User: The target is a nuclear transport factor 2 family protein from Actinomycetes: MSENTTAGTWPPAPANGMVGDIVFEAAALATPIVGVEPVQALMKAVSGLYARLELGPETVDGVTTYFQWEATLPSGTEVKGATVMTRNADGLLEHVAVHQRPLNALHEFSTSLGERLQGVPGIDPSIFYQGA
The starting design is a 68-residue minibinder: SEERYRRYLEFIAEIEELERRIREVLREGGGSPEARAEVQRLKAQIDAVIMEIYMLFPASEVEAFERQ

Predicted complex (target, then binder):
């Protein structure tokens, strides 16, 4: 078993673009995920969950960036969302908040995301909707 | 930095390859339902790459890179 400890000590900017204690919040998560490695794992899992994804343009206001998006899940369920990103003075991403609707799509998405992230260090499986 | 620029270009190259695959699918399959579904899937992959760019690179850095 590999005990590669570099996974929890990502290089600082500019290599990873994130602060080491980056916080990721989302409607699909009961509590935030913290740390570069689990956040990167989550971003990769999310990128594989859409049958259709369309991003709106970024709007920047100071250290905060906003964009809206639309998606279709493989089931055909439609999703709309907005993402808010906050960077520190050095341009490193420190916080992400993801909002989305409607509730049934959020349920389906959270369940699927939890399944993809089983066993990932730093991600507590209880933060995902358990499905019905 | 040069490392971040190289990483950015890797994302761009991935997008360009996906765009090339879309053109191939359209050329080979025309307007068939199977071809349209594959094109939609490839477009979703492009937007997923763009989403990673949004998160990893501030807009000002992307603008600077695009002036290269």
């Amino acid at each position: 078993m590999s005990e590669n400890t570099t996974a929890g000590t990502w290089p600082p900017a500019p290599a990873n673009g994130m602060v080491g204690d980056i916080v990721f919040e989302a409607a699909a998560l009961a509590t935030p995920i913290v740390g570069v490695e689990p956040v990167q794992a989550l971003m990769k899992a999310v990128s594989g969950l859409y049958a259709r994804l369309e991003l709106g343009p970024e709007t920047v206001d100071g250290v905060t960036t906003y964009f809206q998006w639309e998606a279709t899940l493989p089931s055909g369920t439609e999703v709309k969302g907005a993402t808010v990103m906050t960077r520190n003075a050095d341009g490193l991403l420190e916080h992400v908040a993801v909002h989305q609707r409607p509730l049934n799509a959020l349920h389906e998405f959270s369940t699927s995301l939890g399944e993809r992230l089983q066993g990932v260090p730093g991600i507590d499986p209880s933060i995902f909707y358990q499905g019905a | 930095s040069e490392e971040r620029y190289r990483r950015y270009l890797e994302f761009i190259a991935e997008i360009e390859e996906l765009e090339r695959r879309i053109r191939e699918v359209l050329r080979e399959g025309g307007g068939s339902p199977e071809a349209r579904a594959e094109v939609q899937r490839l477009k979703a992959q492009i937007d997923a790459v763009i989403m990673e760019i949004y998160m990893l690179f501030p807009a000002s850095e992307v603008e600077a890179f695009e002036r290269q």
How does it sit?

Advisor: Every structure and outcome here is computed, not measured, so any claim about binding is a prediction. The binder lays its second helix across the target's strands. Its Asp47, Ile50, Met51 and Tyr54 line a largely hydrophobic patch around target Leu53, Leu55 and Phe67, while its Met55 meets target Met43 and Met85. From the first helix, Arg4 hydrogen-bonds to the target's backbone.

User: Explain briefly how D47R+Y54F changes binding.

Advisor: It is predicted to erode binding severely, leaving no reliable pose. Binder Asp47 lies against target Leu53 and Leu55, where arginine may be too bulky. Phenylalanine also lacks the hydroxyl that Tyr54 can offer to the backbone of target Gly56. Either substitution could be responsible, and the starting sequence remains the working design.

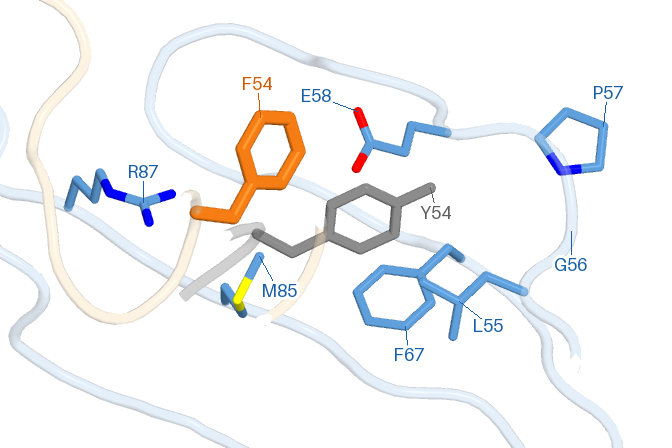
Y54F near Leu55, Gly56 and Phe67, with the old side chain gray, the new one orange and target residues blue. Here and below, any dashes link polar atoms that lie close in one sampled model; a bond that most other predictions lack is treated as absent in the text.

User: What happens if we go with D47L alone?

Advisor: Predicted binding gets much weaker, again without a dependable pose. Leucine would seem a natural partner for target Leu53 and Leu55, but it is larger than aspartate, which suggests that space is tight.

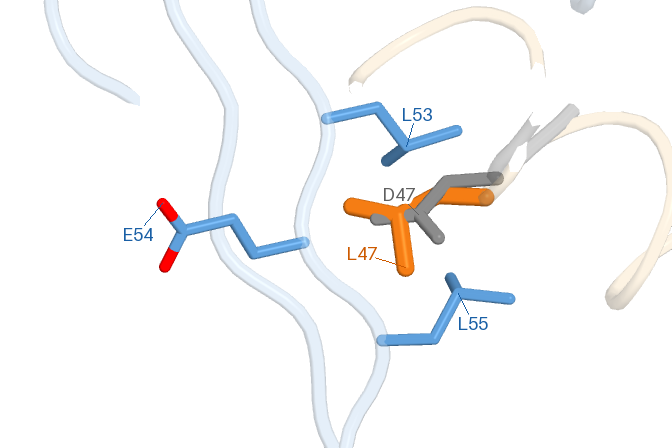
D47L laid onto the earlier pose, beside target Leu53 and Leu55.

User: Does R4W+M51V+Y54K leave affinity intact?

Advisor: No, predicted affinity drops steeply, and the mutant finds no convincing placement. It replaces the arginine bonded to target Pro14, shortens the side chain touching target Phe67, and removes the ring covering target Leu55. Their effects can't be separated.

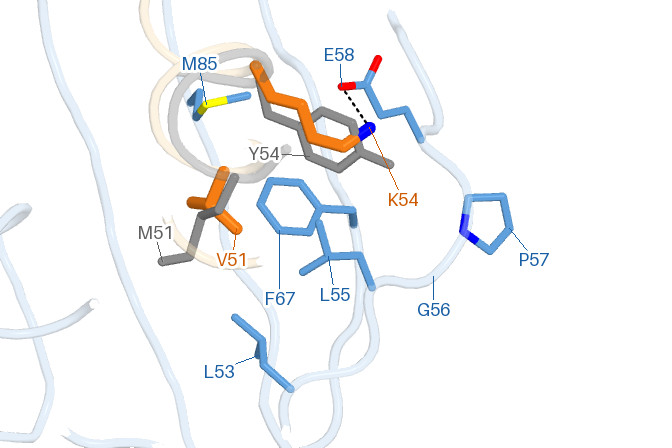
Y54K and M51V near target Leu55, Gly56 and Phe67.

User: How is binding affected by R7F?

Advisor: Very positively, in the prediction. Binder Arg7 has no lasting contact, whereas Phe7 nestles against target Trp10, Pro11 and Asn16. Aromatic rings pack well with tryptophan and proline, so this probably anchors the first helix. Binder Met55 also gains target Phe24. This becomes the working design.

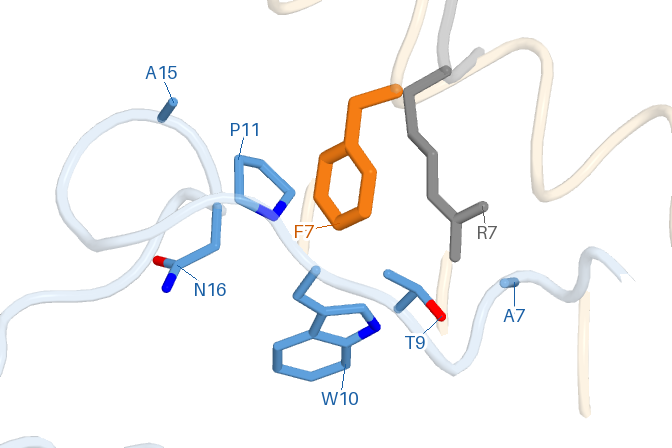
R7F beside target Trp10, Pro11 and Asn16.

User: Is E14A+L56V likely to strengthen binding?

Advisor: No, it probably weakens it. Binder Glu14 only grazes target Thr6, so alanine gives up little. Val56 trades leucine's contacts with target Trp10 and Met18 for Asn16, and the first helix loses its packing on target Ala15. Leaving Trp10 may be the cost, though that substitution isn't isolated.

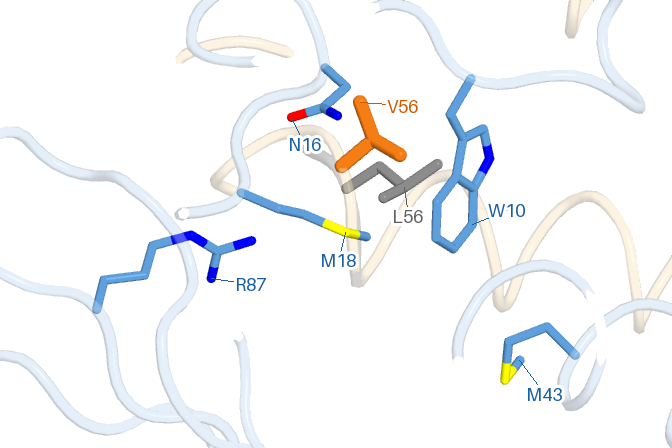
L56V among target Trp10, Asn16 and Met18.

User: Is binding enhanced in the A48N+P58V mutant?

Advisor: No, it is predicted to be greatly diminished, with no trustworthy pose. Binder Ala48 rests on target Ser47, and Pro58 on target Arg87. Asparagine favors helices less than alanine, and valine loosens a loop that proline restrains, but which matters is unclear.

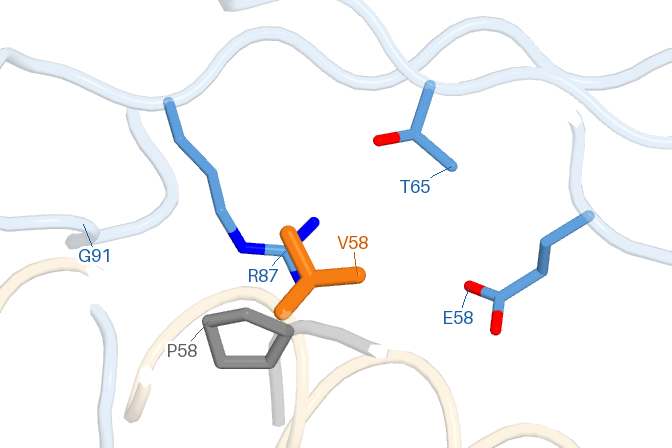
P58V laid onto the earlier pose, near target Arg87 and Gly91.

User: How does D47A+Y54R change binding?

Advisor: It boosts predicted binding. Little Ala47 keeps the contact with target Leu53 while shedding a charge beside that hydrophobic residue. Arg54 preserves tyrosine's contacts with target Leu55, Glu58 and Phe67 and the hydrogen bond to the Gly56 backbone, and its charge may complement Glu58. The credit is shared, and both substitutions join the working design.

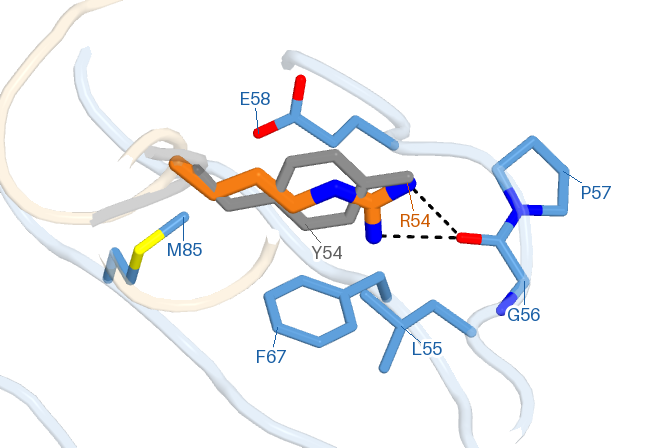
Y54R against target Leu55, Gly56, Glu58 and Phe67.

User: What happens with Q45N+R54G?

Advisor: Binding is expected to get weaker. Binder Asn45 gains a hydrogen bond to the backbone of target Gly48, but Gly54 retains only its main-chain bond to target Arg87. Losing arginine's packing and its link to target Gly56 plausibly outweighs the gain.

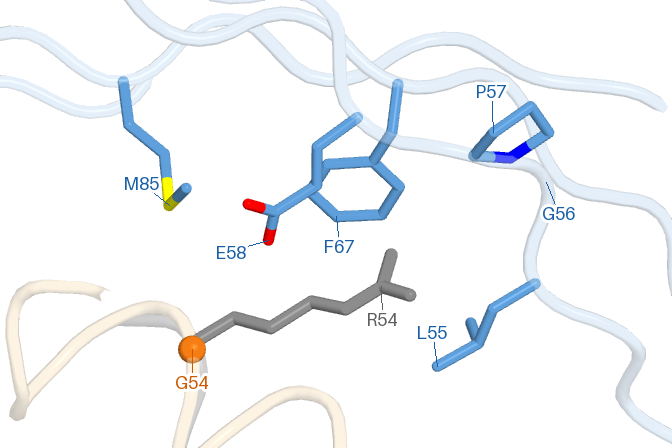
R54G near target Leu55, Glu58 and Phe67.

User: Does affinity survive Q40K+E52S?

Advisor: Yes, predicted affinity is essentially intact. Binder Lys40 loses glutamine's contact with target Arg52, and Ser52 gives up glutamate's salt bridge to target Lys44. Both interactions seem dispensable, but with no gain the working design stays.

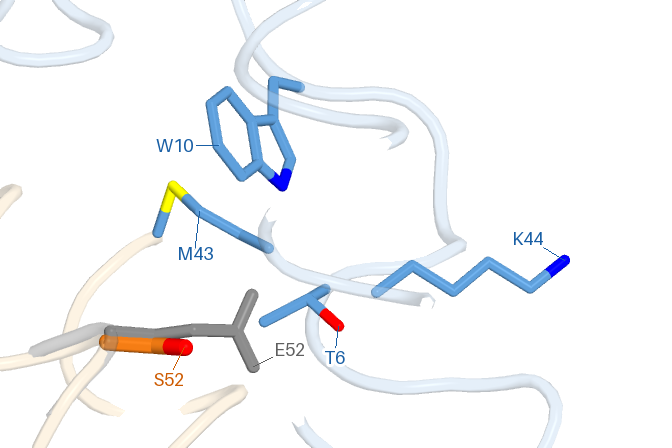
E52S near target Met43 and Lys44.

User: How does R4H+E52Q+F57N affect binding?

Advisor: Very negatively, according to the prediction. Binder His4 loses arginine's hydrogen bonds to the backbone of target Ala15 and Asn16, and Gln52 loses the bridge to target Lys44. Asn57 adds a backbone bond to target Arg87, but the binder shifts and its Phe7 leaves target Trp10 and Pro11. Losing that anchor may explain the drop, whichever substitution triggers it.

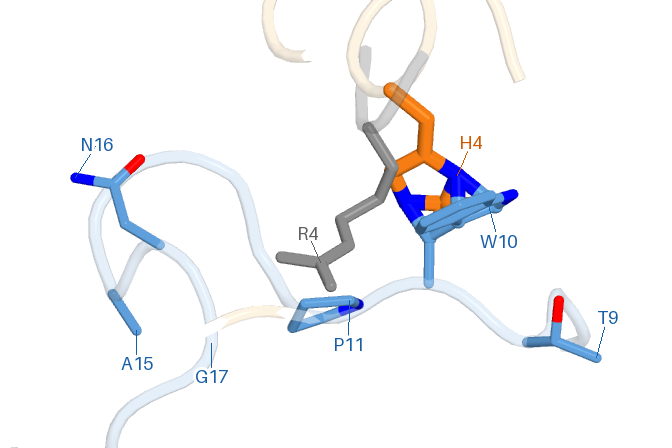
R4H near target Pro11, Ala15 and Asn16.

User: Is E3Q+E10I+E14K likely to strengthen binding?

Advisor: No, it is probably neutral. Binder Gln3 loosens from target Ala15, Ile10 only brushes target Thr6 and Ala7, and Lys14 lets go of Thr6. These look like peripheral positions where charge matters little.

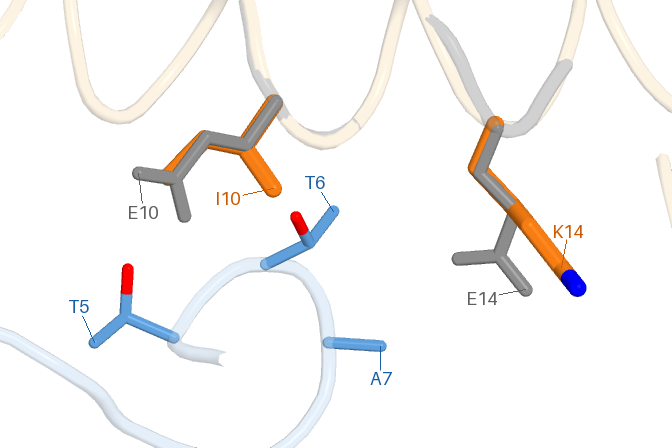
E10I and E14K near target Thr5, Thr6 and Ala7.

User: Does E14P enhance binding?

Advisor: No, predicted binding is essentially unaltered. Binder residue 14 moves its contact from target Thr6 to Thr5, and Arg4 loses its bond to target Asn16. Proline usually disrupts helices, and the contacts don't explain why it is tolerated here.

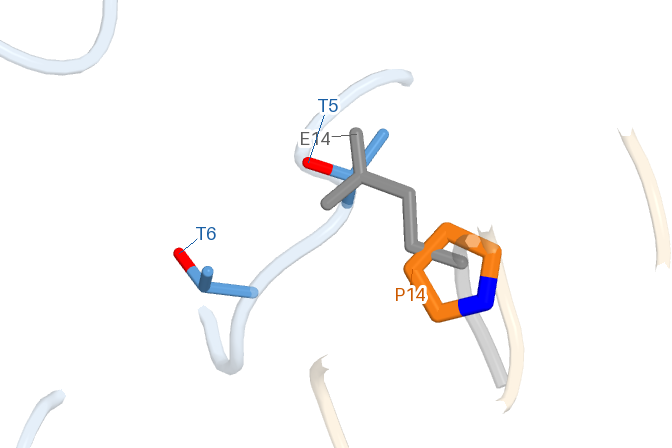
E14P beside target Thr5 and Thr6.

User: Explain how M55E changes binding.

Advisor: It erodes predicted binding drastically, and no credible pose remains. Binder Met55 fills a hydrophobic pocket formed by target Phe24, Met43, Met85 and Leu93. Glutamate would bury a charge there, which is probably too costly despite target Arg87 nearby.

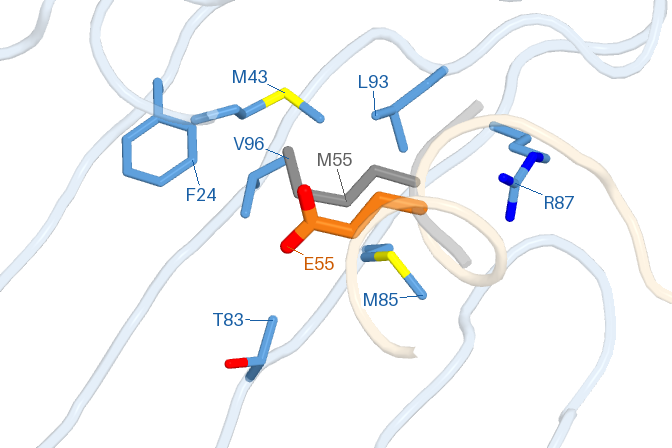
M55E laid onto the earlier pose, among target Phe24, Met43, Met85 and Leu93.

User: And if we go with A48V+M51I+L56N?

Advisor: Predicted binding improves. Binder Val48 stays on target Ser47, while Ile51 adds target Met43 to methionine's partners, Leu55 and Phe67. Asn56 keeps target Trp10 but releases Met18, which binder Met55 picks up. Binder Glu52 loses its salt bridge and gains Trp10. Snugger packing overall may explain the result, and all three enter the working design.

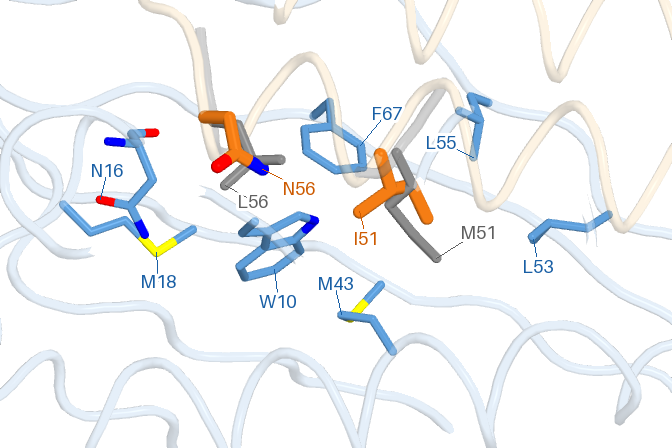
L56N and M51I near target Trp10, Met18, Met43 and Phe67.

User: Does F7M+N56D+F57P leave affinity intact?

Advisor: No, computed affinity falls sharply, and the binder shifts. Its Met7 abandons the ring's site on target Trp10, Pro11 and Asn16, Asp56 also leaves Trp10, and Pro57 lands on Asn16. This again suggests that the Trp10 region matters, though no single substitution can be blamed.

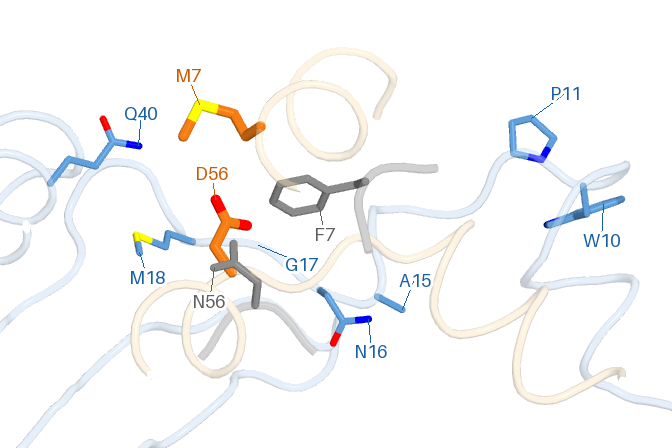
N56D and F7M near target Trp10, Pro11 and Asn16.

User: How is binding affected by R41Y+E52D?

Advisor: It isn't, really, in the prediction. Binder Tyr41 turns a glancing contact into packing on target Gly48 and a main-chain bond with Ala51. The shorter Asp52 keeps target Trp10 but loses Met43. Gains and losses may cancel, so neither is kept.

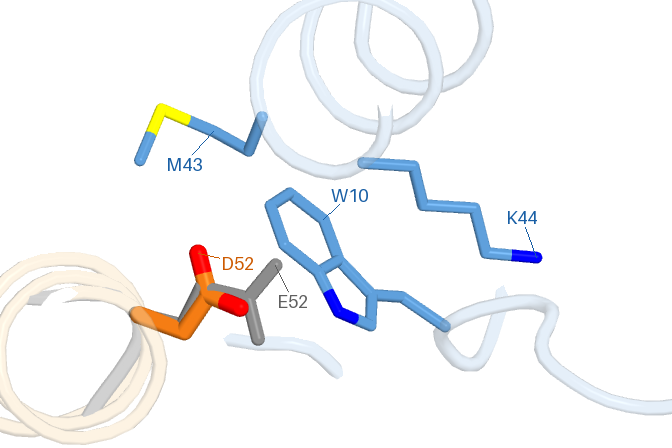
E52D near target Trp10, Met43 and Lys44.

User: Is R21E+P58R+S60D likely to strengthen binding?

Advisor: No, probably neutral. Binder positions 21 and 60 make no sustained contact before or after, and Arg58 leans on target Arg87 as proline does. So proline itself appears unnecessary there.

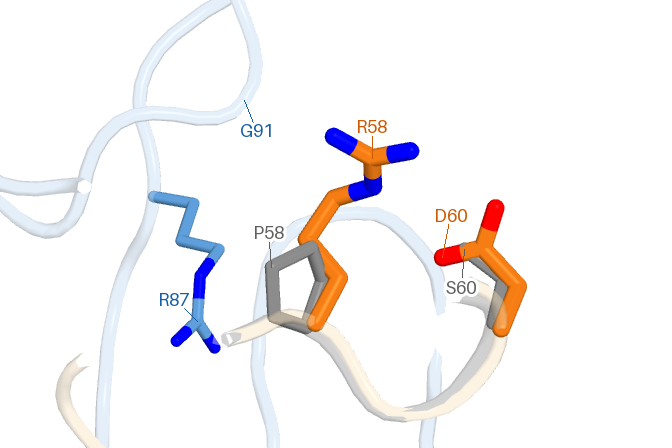
P58R and S60D, shown with target Arg87 and Gly91.

User: Is binding enhanced by E10D+I51M?

Advisor: No, it is predicted to stay about level. Binder Asp10 loses target Ala7, while Met51 keeps isoleucine's partners and also reaches target Leu53 and Trp69. Either hydrophobic side chain seems to serve, and the working design stands.

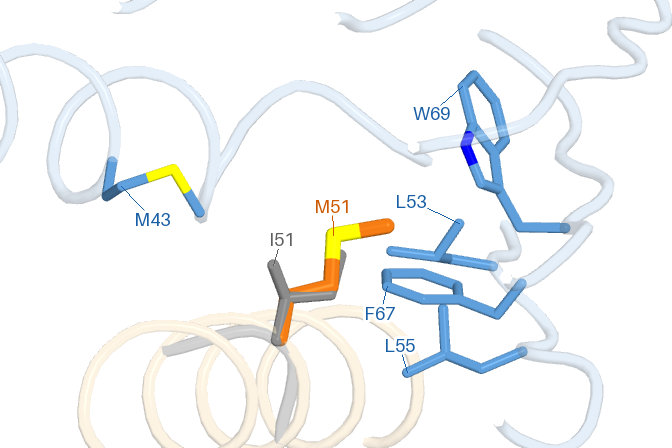
I51M among target Met43, Leu53, Leu55, Phe67 and Trp69.

User: Which design is best overall, and what does this target want?

Advisor: The best carries R7F+D47A+A48V+M51I+Y54R+L56N, with a confidently modelled interface and far better predicted binding than the start.
Its sequence is: SEERYRFYLEFIAEIEELERRIREVLREGGGSPEARAEVQRLKAQIAVVIIEIRMNFPASEVEAFERQ

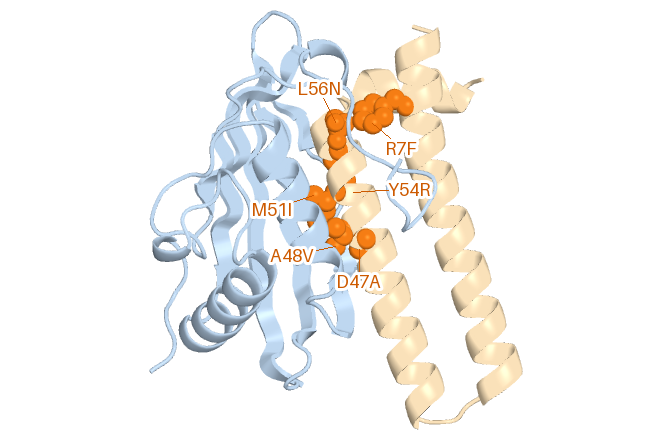
The final complex, with the target pale blue, the binder pale orange and side chains that differ from the start as orange spheres.

The predictions favor a binder that grips two areas. On its first helix, they favor an aromatic ring at 7 against target Trp10 and Pro11, with Arg4 bonding to the nearby target backbone.

On its second helix, they favor a small residue at 47 beside target Leu53, isoleucine or methionine at 51 over target Phe67, and hydrophobic methionine in the pocket at 55. Position 54 suits a side chain that covers target Leu55 and hydrogen-bonds to Gly56, as arginine and tyrosine do. Val48 and Asn56 fit too, though their support comes only from a combined mutant.

The predictions argue against bulk at binder position 47, an acid at 55, stripping the side chain at 54, and changes that pull the binder off target Trp10. Binder positions 3, 10, 14, 21 and 60 appear permissive, and the salt bridge to target Lys44 seems optional.